The target is Prophage PssSM-02, from Pseudomonas.

Target sequence: MSAKPKASAYKQIADEAVFQLACGKEFASWMAALMTAIRDDHKHSDGRNSAGLAELGVYLADAHLADVERSVDDINGSLSSLGGAQ

Starting minibinder: RQELLDAIDKVLALVGANADSEEVREAQRRIEGKRAAVDGGSKDVQDLIVILRNARRAFRSMRRAGSGADEEARALLSEFIHKIIPFLYYN

Folding the sequences together gives this model.
């Protein structure tokens, strides 16, 4: 990044953060749909499908946590490189 | 079932168009294997999770390579997950 203007580099980091927020929005949407299906399964099917639905939820949550942890590390690293003061 | 398979096929099409590394090609093969199980009648959530895991692996690798398909990949994953939920609950 030695020749790149600082403002343009910060914009690229912000664009990445916005993309990751959009991924989080999709995750929240998936959790809403999944919890609704589990609730409805309990109401209408005695909960017999809830184990599979819950297993999907565990995977999606674990995967999203890993994505968020990586994204925070990447964004912090990029900010540190640009800041130079720390 | 067919809506689920169609969603998987959209994932495979994007992965196949960007299969530039062994990581992406391996993920593609694993998705194809589990698609065959679903096509054959599998309702095992683990088969669907393997597809998800490998789709995410492929898309992450493609993103690192600068494919430019990030928004399309996100949309396809979301479509696929929204098809899985009723498949597990209803069918």
């Amino acid at each position: 990044m030695s020749a790149k203007p600082k403002a343009s580099a910060y914009k690229q980091i912000a664009d990445e953060a916005v993309f990751q927020l959009a991924c989080g929005k999709e995750f929240a949407s998936w959790m809403a749909a999944l919890m609704t299906a589990i609730r409805d399964d309990h109401k209408h099917s005695d909960g017999r499908n809830s184990a599979g639905l819950a297993e999907l939820g565990v995977y999606l949550a674990d995967a999203h946590l890993a994505d968020v942890e990586r994204s925070v590390d990447d964004i912090n690293g990029s900010l540190s490189s640009l800041g130079g003061a720390q | 079932r067919q809506e689920l398979l169609d969603a998987i096929d959209k994932v495979l099409a994007l992965v196949g168009a960007n299969a530039d590394s062994e990581e992406v090609r391996e993920a593609q093969r694993r998705i194809e294997g589990k698609r065959a199980a679903v096509d054959g009648g599998s309702k095992d959530v683990q088969d669907l999770i393997v597809i998800l895991r490998n789709a995410r692996r492929a898309f992450r690798s493609m993103r690192r390579a600068g494919s430019g398909a990030d928004e399309e990949a996100r949309a396809l994953l979301s479509e696929f997950i929204h098809k899985i939920i009723p498949f597990l609950y209803y069918n």

All structures and binding outcomes here are computed predictions, not measurements.

Due to aspartate in place of Gln46, on binder helix 3, the predicted interaction is essentially undisturbed. The glutamine hydrogen-bonds to the target's Glu55, whereas the aspartate sets a negative charge beside it. That bond seems to count for little, and the starting design remains the baseline.

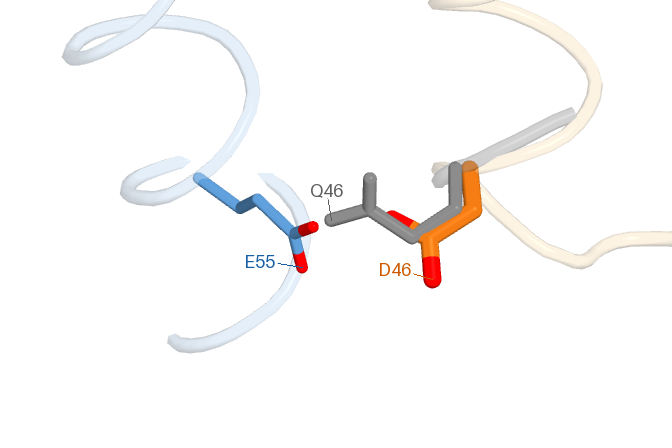
Aspartate in place of Gln46 beside target Glu55, with the old side chain gray, the new one orange and the target blue. Throughout, dashed lines are the polar contacts of just the one model drawn; some don't hold up in repeat predictions, and the text doesn't count them.

With tryptophan in place of Arg56 and tyrosine in place of Arg60 on helix 3, plus aspartate for Glu71 and methionine for Ile85 on helix 4, predicted affinity falls sharply. In the baseline, Arg56 forms a salt bridge with target Asp67, Glu71 rests on target Phe19, and Ile85 covers target Ala33 and Leu34. Removing both arginines might ease repulsion from the target's Arg70, yet this variant cannot be placed reliably, and no single replacement can be blamed.

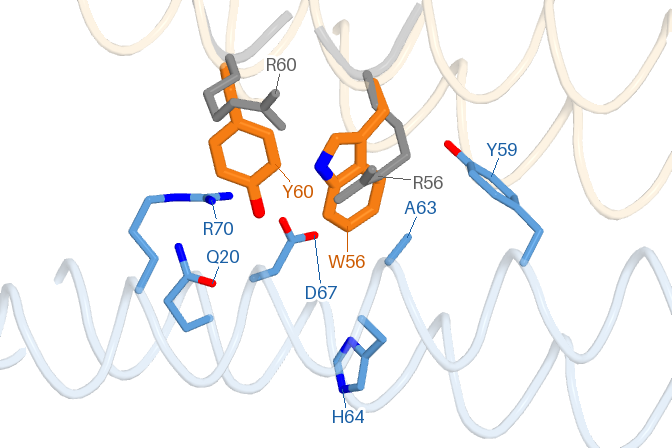
Tryptophan for Arg56 and tyrosine for Arg60, laid onto the earlier pose, near target Tyr59, Ala63, Asp67 and Arg70.

Per the model, asparagine in place of Tyr90, in the binder's terminal loop, probably boosts affinity. Neither side chain keeps a steady hold on the target, so local contacts do not explain the gain, although binder His82 now meets target Ser29. Asn90 joins the baseline.

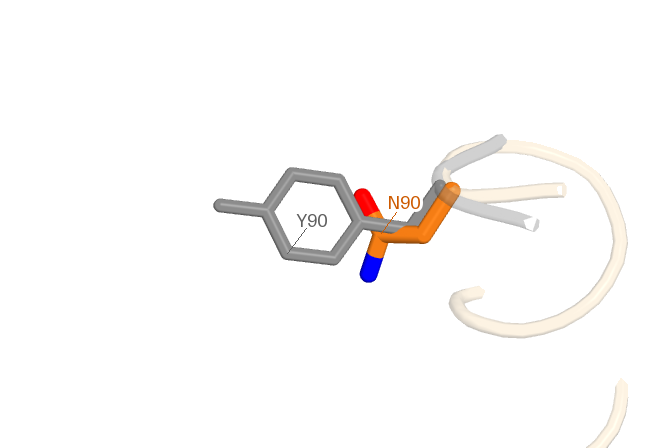
Asparagine in place of Tyr90, with no target residue close enough to draw.

Due to tryptophan in place of Ile84 on helix 4, the modelled interaction is severely undermined. The isoleucine lies against target Leu56, while the tryptophan finds no stable partner and the binder shifts. New contacts form elsewhere, but binder Val45 and Gln46 lose target Glu55. The indole is probably too bulky here.

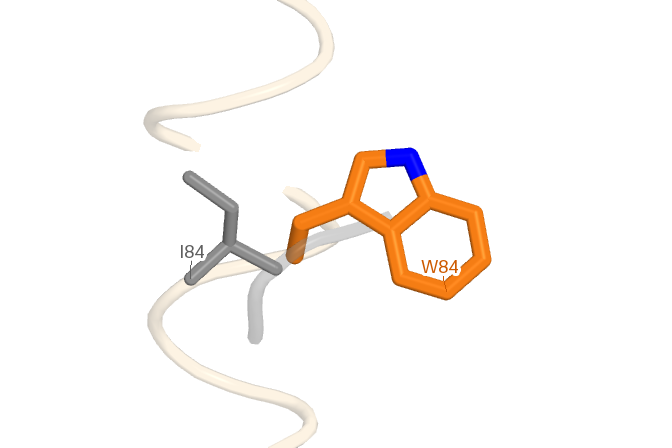
Tryptophan in place of Ile84, with the old binder laid onto the new pose.

With glycine in place of Arg63 on helix 3, predicted affinity drops steeply, and no convincing complex emerges. In this baseline the arginine only grazes target Phe19 and Gln20, which hardly accounts for the loss. In the starting design, however, it pairs with target Glu16. Glycine rules out that salt bridge and may also loosen the helix.

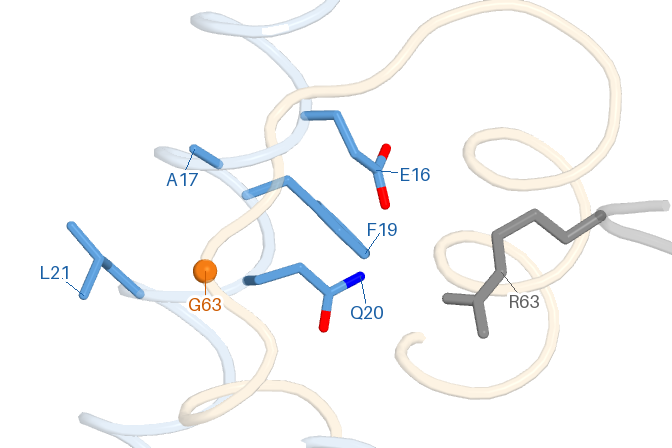
Glycine in place of Arg63, laid onto the earlier pose, near target Glu16, Phe19 and Gln20.

The model suggests that glutamine in place of Arg63 greatly lowers affinity. Again the binder finds no dependable position. Glutamine is long, polar and comfortable in a helix, so backbone flexibility cannot explain both results. The arginine's charge and reach are the likelier requirement.

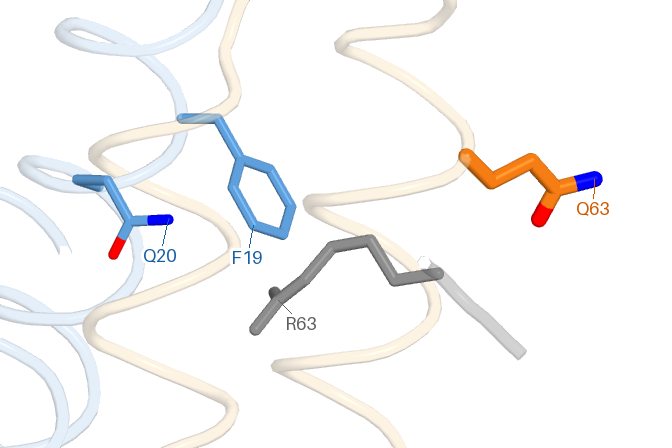
Glutamine in place of Arg63, laid onto the earlier pose, near target Phe19 and Gln20.

Due to serine in place of Ile49 on helix 3, with isoleucine for Asp70 and tyrosines for Arg74 and Leu88 on helix 4, the predicted interaction is badly weakened. All the original residues touch the target: Ile49 at Glu55 and Tyr59, Asp70 at Phe19, Arg74 at Ala22, Cys23 and Glu26, and Leu88 at Leu53. The variant's placement is too uncertain to say which disturbance matters most.

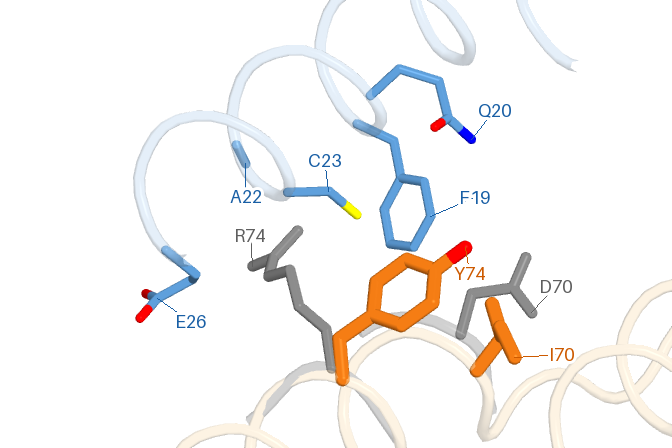
Tyrosine for Arg74 and isoleucine for Asp70, laid onto the earlier pose, near target Phe19, Ala22, Cys23 and Glu26.

When the binder takes valine in place of Ile81 on helix 4, its predicted affinity rises. Valine is one carbon smaller but still nestles against target Trp30 and Leu60. Binder Leu88 gains contact with target Leu56, while His82 gives up its packing against target Ser29, so the smaller side chain may let the helix settle more comfortably. Val81 is carried forward.

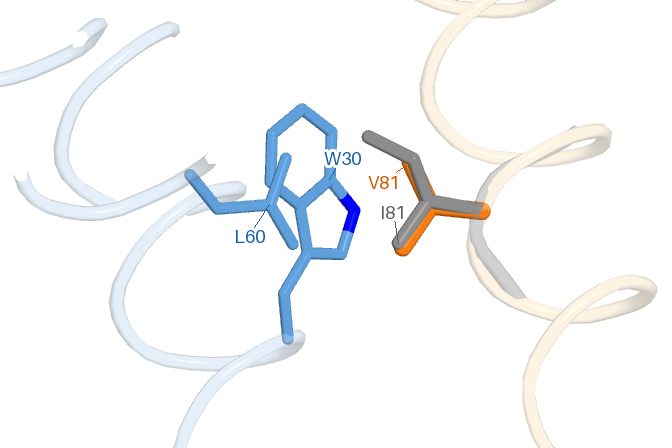
Valine in place of Ile81, beside target Trp30 and Leu60.

Per the model, aspartate in place of Glu71 on helix 4 probably leaves affinity about where it was. Both acids merely brush target Phe19, so shortening the side chain has little to disturb. The baseline keeps Glu71.

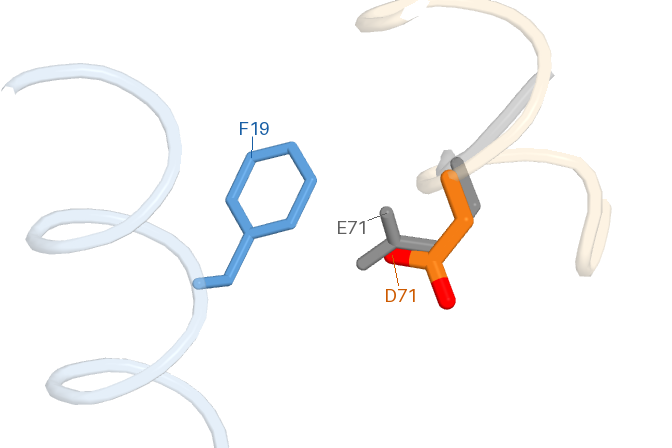
Aspartate in place of Glu71, beside target Phe19.

Due to glutamine in place of Arg56 and leucine in place of Arg63 on helix 3, with lysine for Glu71 and phenylalanine for Tyr89 on helix 4, the computed interaction is strongly undermined. The salt bridges to target Asp67 and Glu16 both disappear. Lys71 still skims target Phe19, and Phe89 still lies against target Asp40 and Asp41. The missing arginines are thus the natural suspects, though this variant isolates neither.

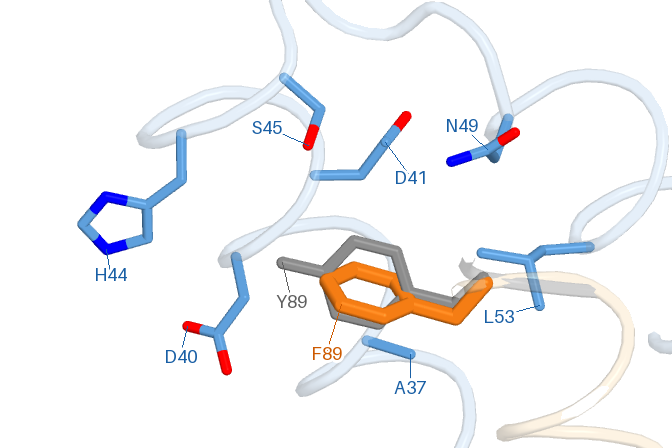
Phenylalanine in place of Tyr89, near target Asp40, Asp41 and Asn49.

With arginine in place of Ile84 on helix 4, expected affinity falls a long way. A compact hydrophobic group facing target Leu56 becomes a long, charged one, and no reliable complex results. Together with the tryptophan variant, this suggests a site suited to a modest aliphatic side chain.

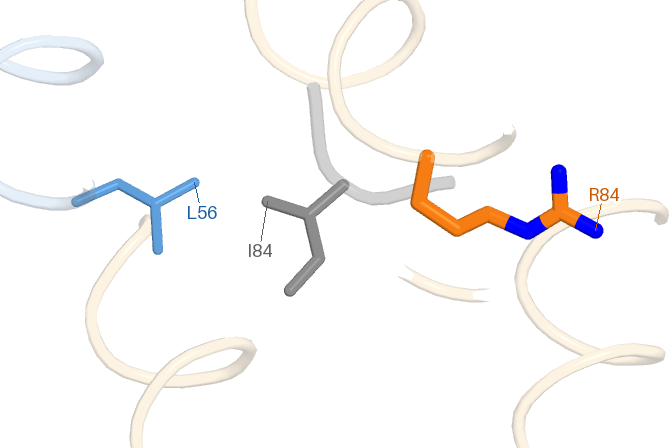
Arginine in place of Ile84, beside target Leu56.

According to the model, threonine in place of Ser78 on helix 4 probably lowers affinity. Serine fits against target Glu26 and Trp30 and hydrogen-bonds to both. Threonine holds only Trp30, and binder His82 also loses its hydrogen bond to target Ser29. There may be too little room for the extra methyl group, and Ser78 stays.

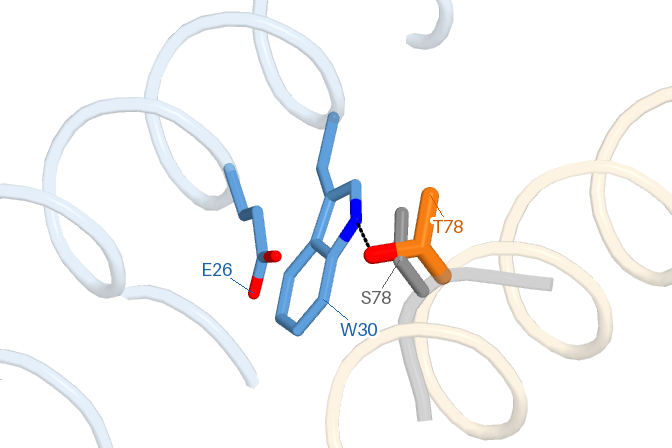
Threonine in place of Ser78, beside target Glu26 and Trp30.

Due to glutamate in place of Arg63 on helix 3, serine for Asp70 and isoleucine for Leu77 on helix 4, and glutamate for Asn90 in the loop, the predicted interaction is greatly weakened. Ile77 sits more fully against target Trp30, and position 90 stays clear of the interface, but binder positions 63 and 70 both leave target Phe19. Reversing the charge that paired with target Glu16 is a plausible cause, though it is not tested alone.

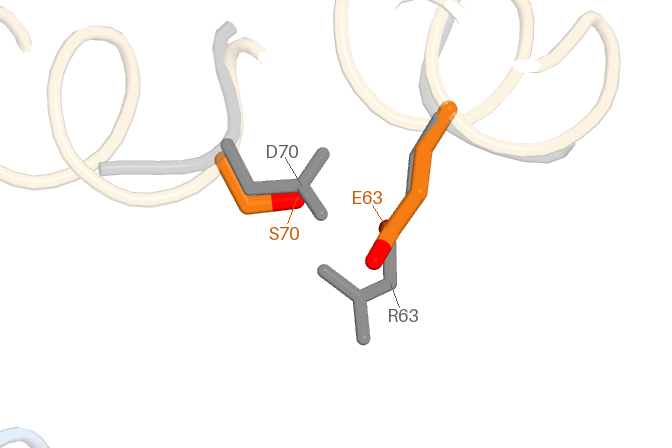
Glutamate for Arg63 and serine for Asp70, with the old binder laid onto the new pose.

When the binder carries histidine in place of Ile85 on helix 4, its predicted affinity plunges. The isoleucine covers target Ala33 and Leu34, whereas the variant has no trustworthy placement. A polar, flat imidazole is presumably a poor match for this hydrophobic patch.

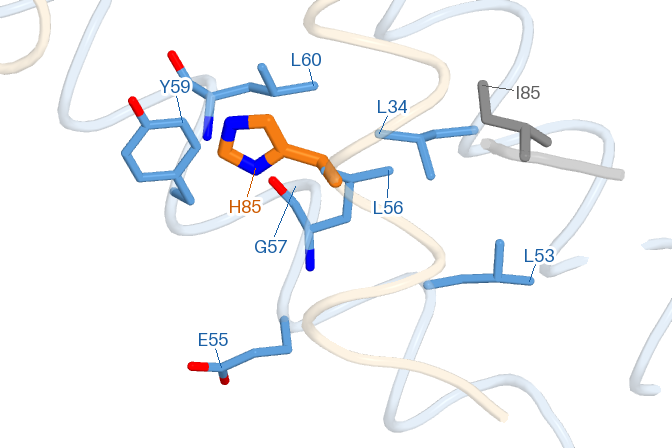
Histidine in place of Ile85, laid onto the earlier pose, near target Leu34, Leu53, Leu56 and Leu60.

Per the model, tyrosine in place of Asp70 on helix 4 probably reduces affinity. Tyrosine keeps the contact with target Phe19, but binder Arg74 loses target Ala22 and Cys23, and Ser78 no longer fits against target Glu26. The large ring may nudge this stretch of helix away from the surface.

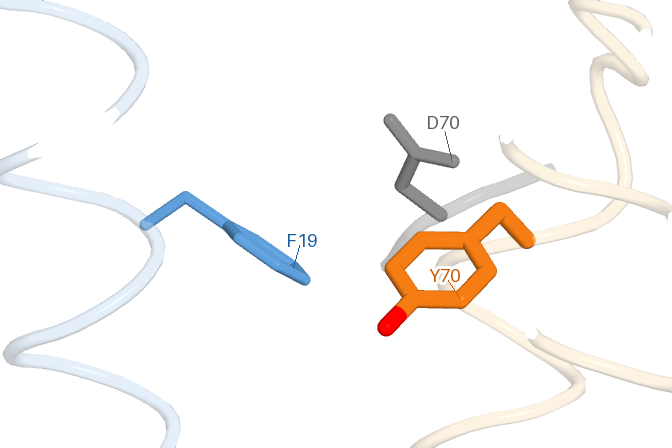
Tyrosine in place of Asp70, beside target Phe19.

Due to asparagine in place of Arg63 on helix 3, the modelled interaction is heavily undermined. In the current baseline the arginine bridges to target Glu16 and lies along target Phe19, and without it the binder cannot be docked with confidence. A short, neutral amide seems unable to do both jobs.

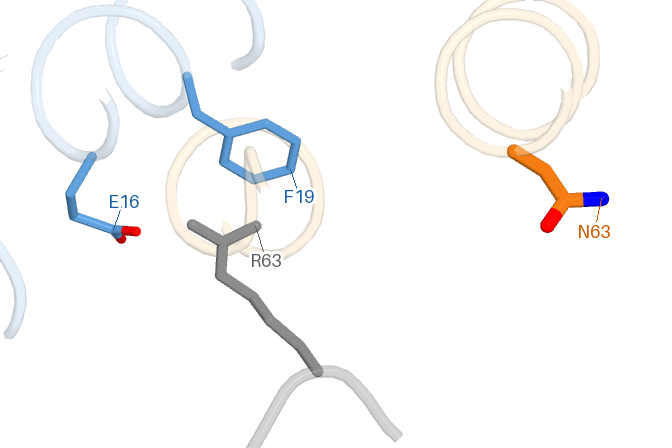
Asparagine in place of Arg63, laid onto the earlier pose, near target Glu16 and Phe19.

With tyrosine in place of Arg74 on helix 4, predicted affinity falls steeply. The arginine runs along target Phe19, Ala22 and Cys23 and forms a salt bridge with target Glu26. Tyrosine hydrogen-bonds to the Cys23 backbone and reaches target Trp30, but gives up Phe19, Ala22 and the charge pairing. A rigid ring apparently cannot follow this surface as arginine does.

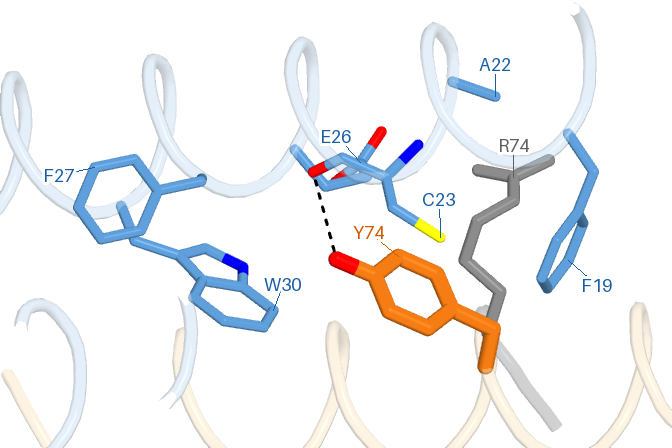
Tyrosine in place of Arg74, near target Phe19, Ala22, Cys23, Glu26 and Trp30.

Per the model, serine in place of Asp70, leucines in place of Phe80 and His82, and alanine in place of Tyr89, all on helix 4, probably boost affinity. Ser70 keeps target Phe19, Leu80 stays out of the interface as the phenylalanine did, and Leu82 keeps target Trp30 while losing the hydrogen bond to target Ser29. Ala89 trades contact with target Asp40 and Asp41 for a backbone hydrogen bond to target Asn49. Elsewhere, binder Asn91 gains a backbone hydrogen bond to target Arg48, and Ile84 leaves target Leu56. The credit belongs to the set, and all four replacements enter the baseline.

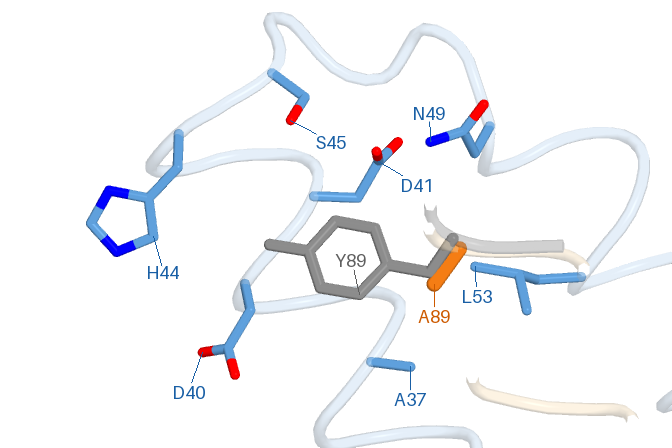
Alanine in place of Tyr89, near target Asp40, Asp41 and Asn49.

This variant is the best overall, with predicted binding far better than that of the starting design. It carries Ser70, Leu80, Val81, Leu82, Ala89 and Asn90.

Final sequence: RQELLDAIDKVLALVGANADSEEVREAQRRIEGKRAAVDGGSKDVQDLIVILRNARRAFRSMRRAGSGASEEARALLSELVLKIIPFLANN

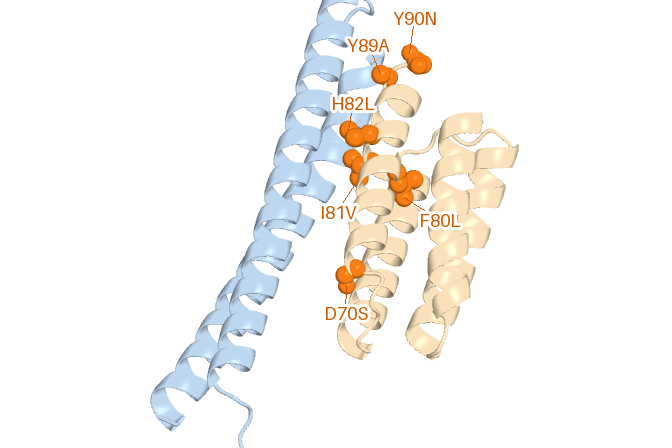
The final complex, with the target pale blue, the binder pale orange and the side chains that differ from the start as orange spheres.

The predictions favor a binder that lays helices 3 and 4 across the target's helices, with aliphatic side chains at the center. Binder Ile49 and Leu52 meet target Tyr59, while Leu77, Val81 and Leu82 gather around target Trp30. Ile85 covers target Ala33 and Leu34, and Leu88 meets target Leu53 and Leu56. Size seems to matter near Trp30, where valine is preferred to isoleucine at binder position 81 and serine to threonine at 78.

Beside this core, the predictions favor arginines facing the target's acids. The case is strongest for binder Arg63, at target Glu16 and Phe19, followed by Arg74, which stretches from target Phe19 to Glu26. Arg56 pairs with target Asp67 but is replaced only in combinations. There is more freedom at binder positions 46 and 71, and the tyrosines at 89 and 90 are dispensable. The replacements to avoid are neutral or acidic residues at 63, tyrosine at 70 or 74, bulky or charged side chains at 84, and a polar ring at 85.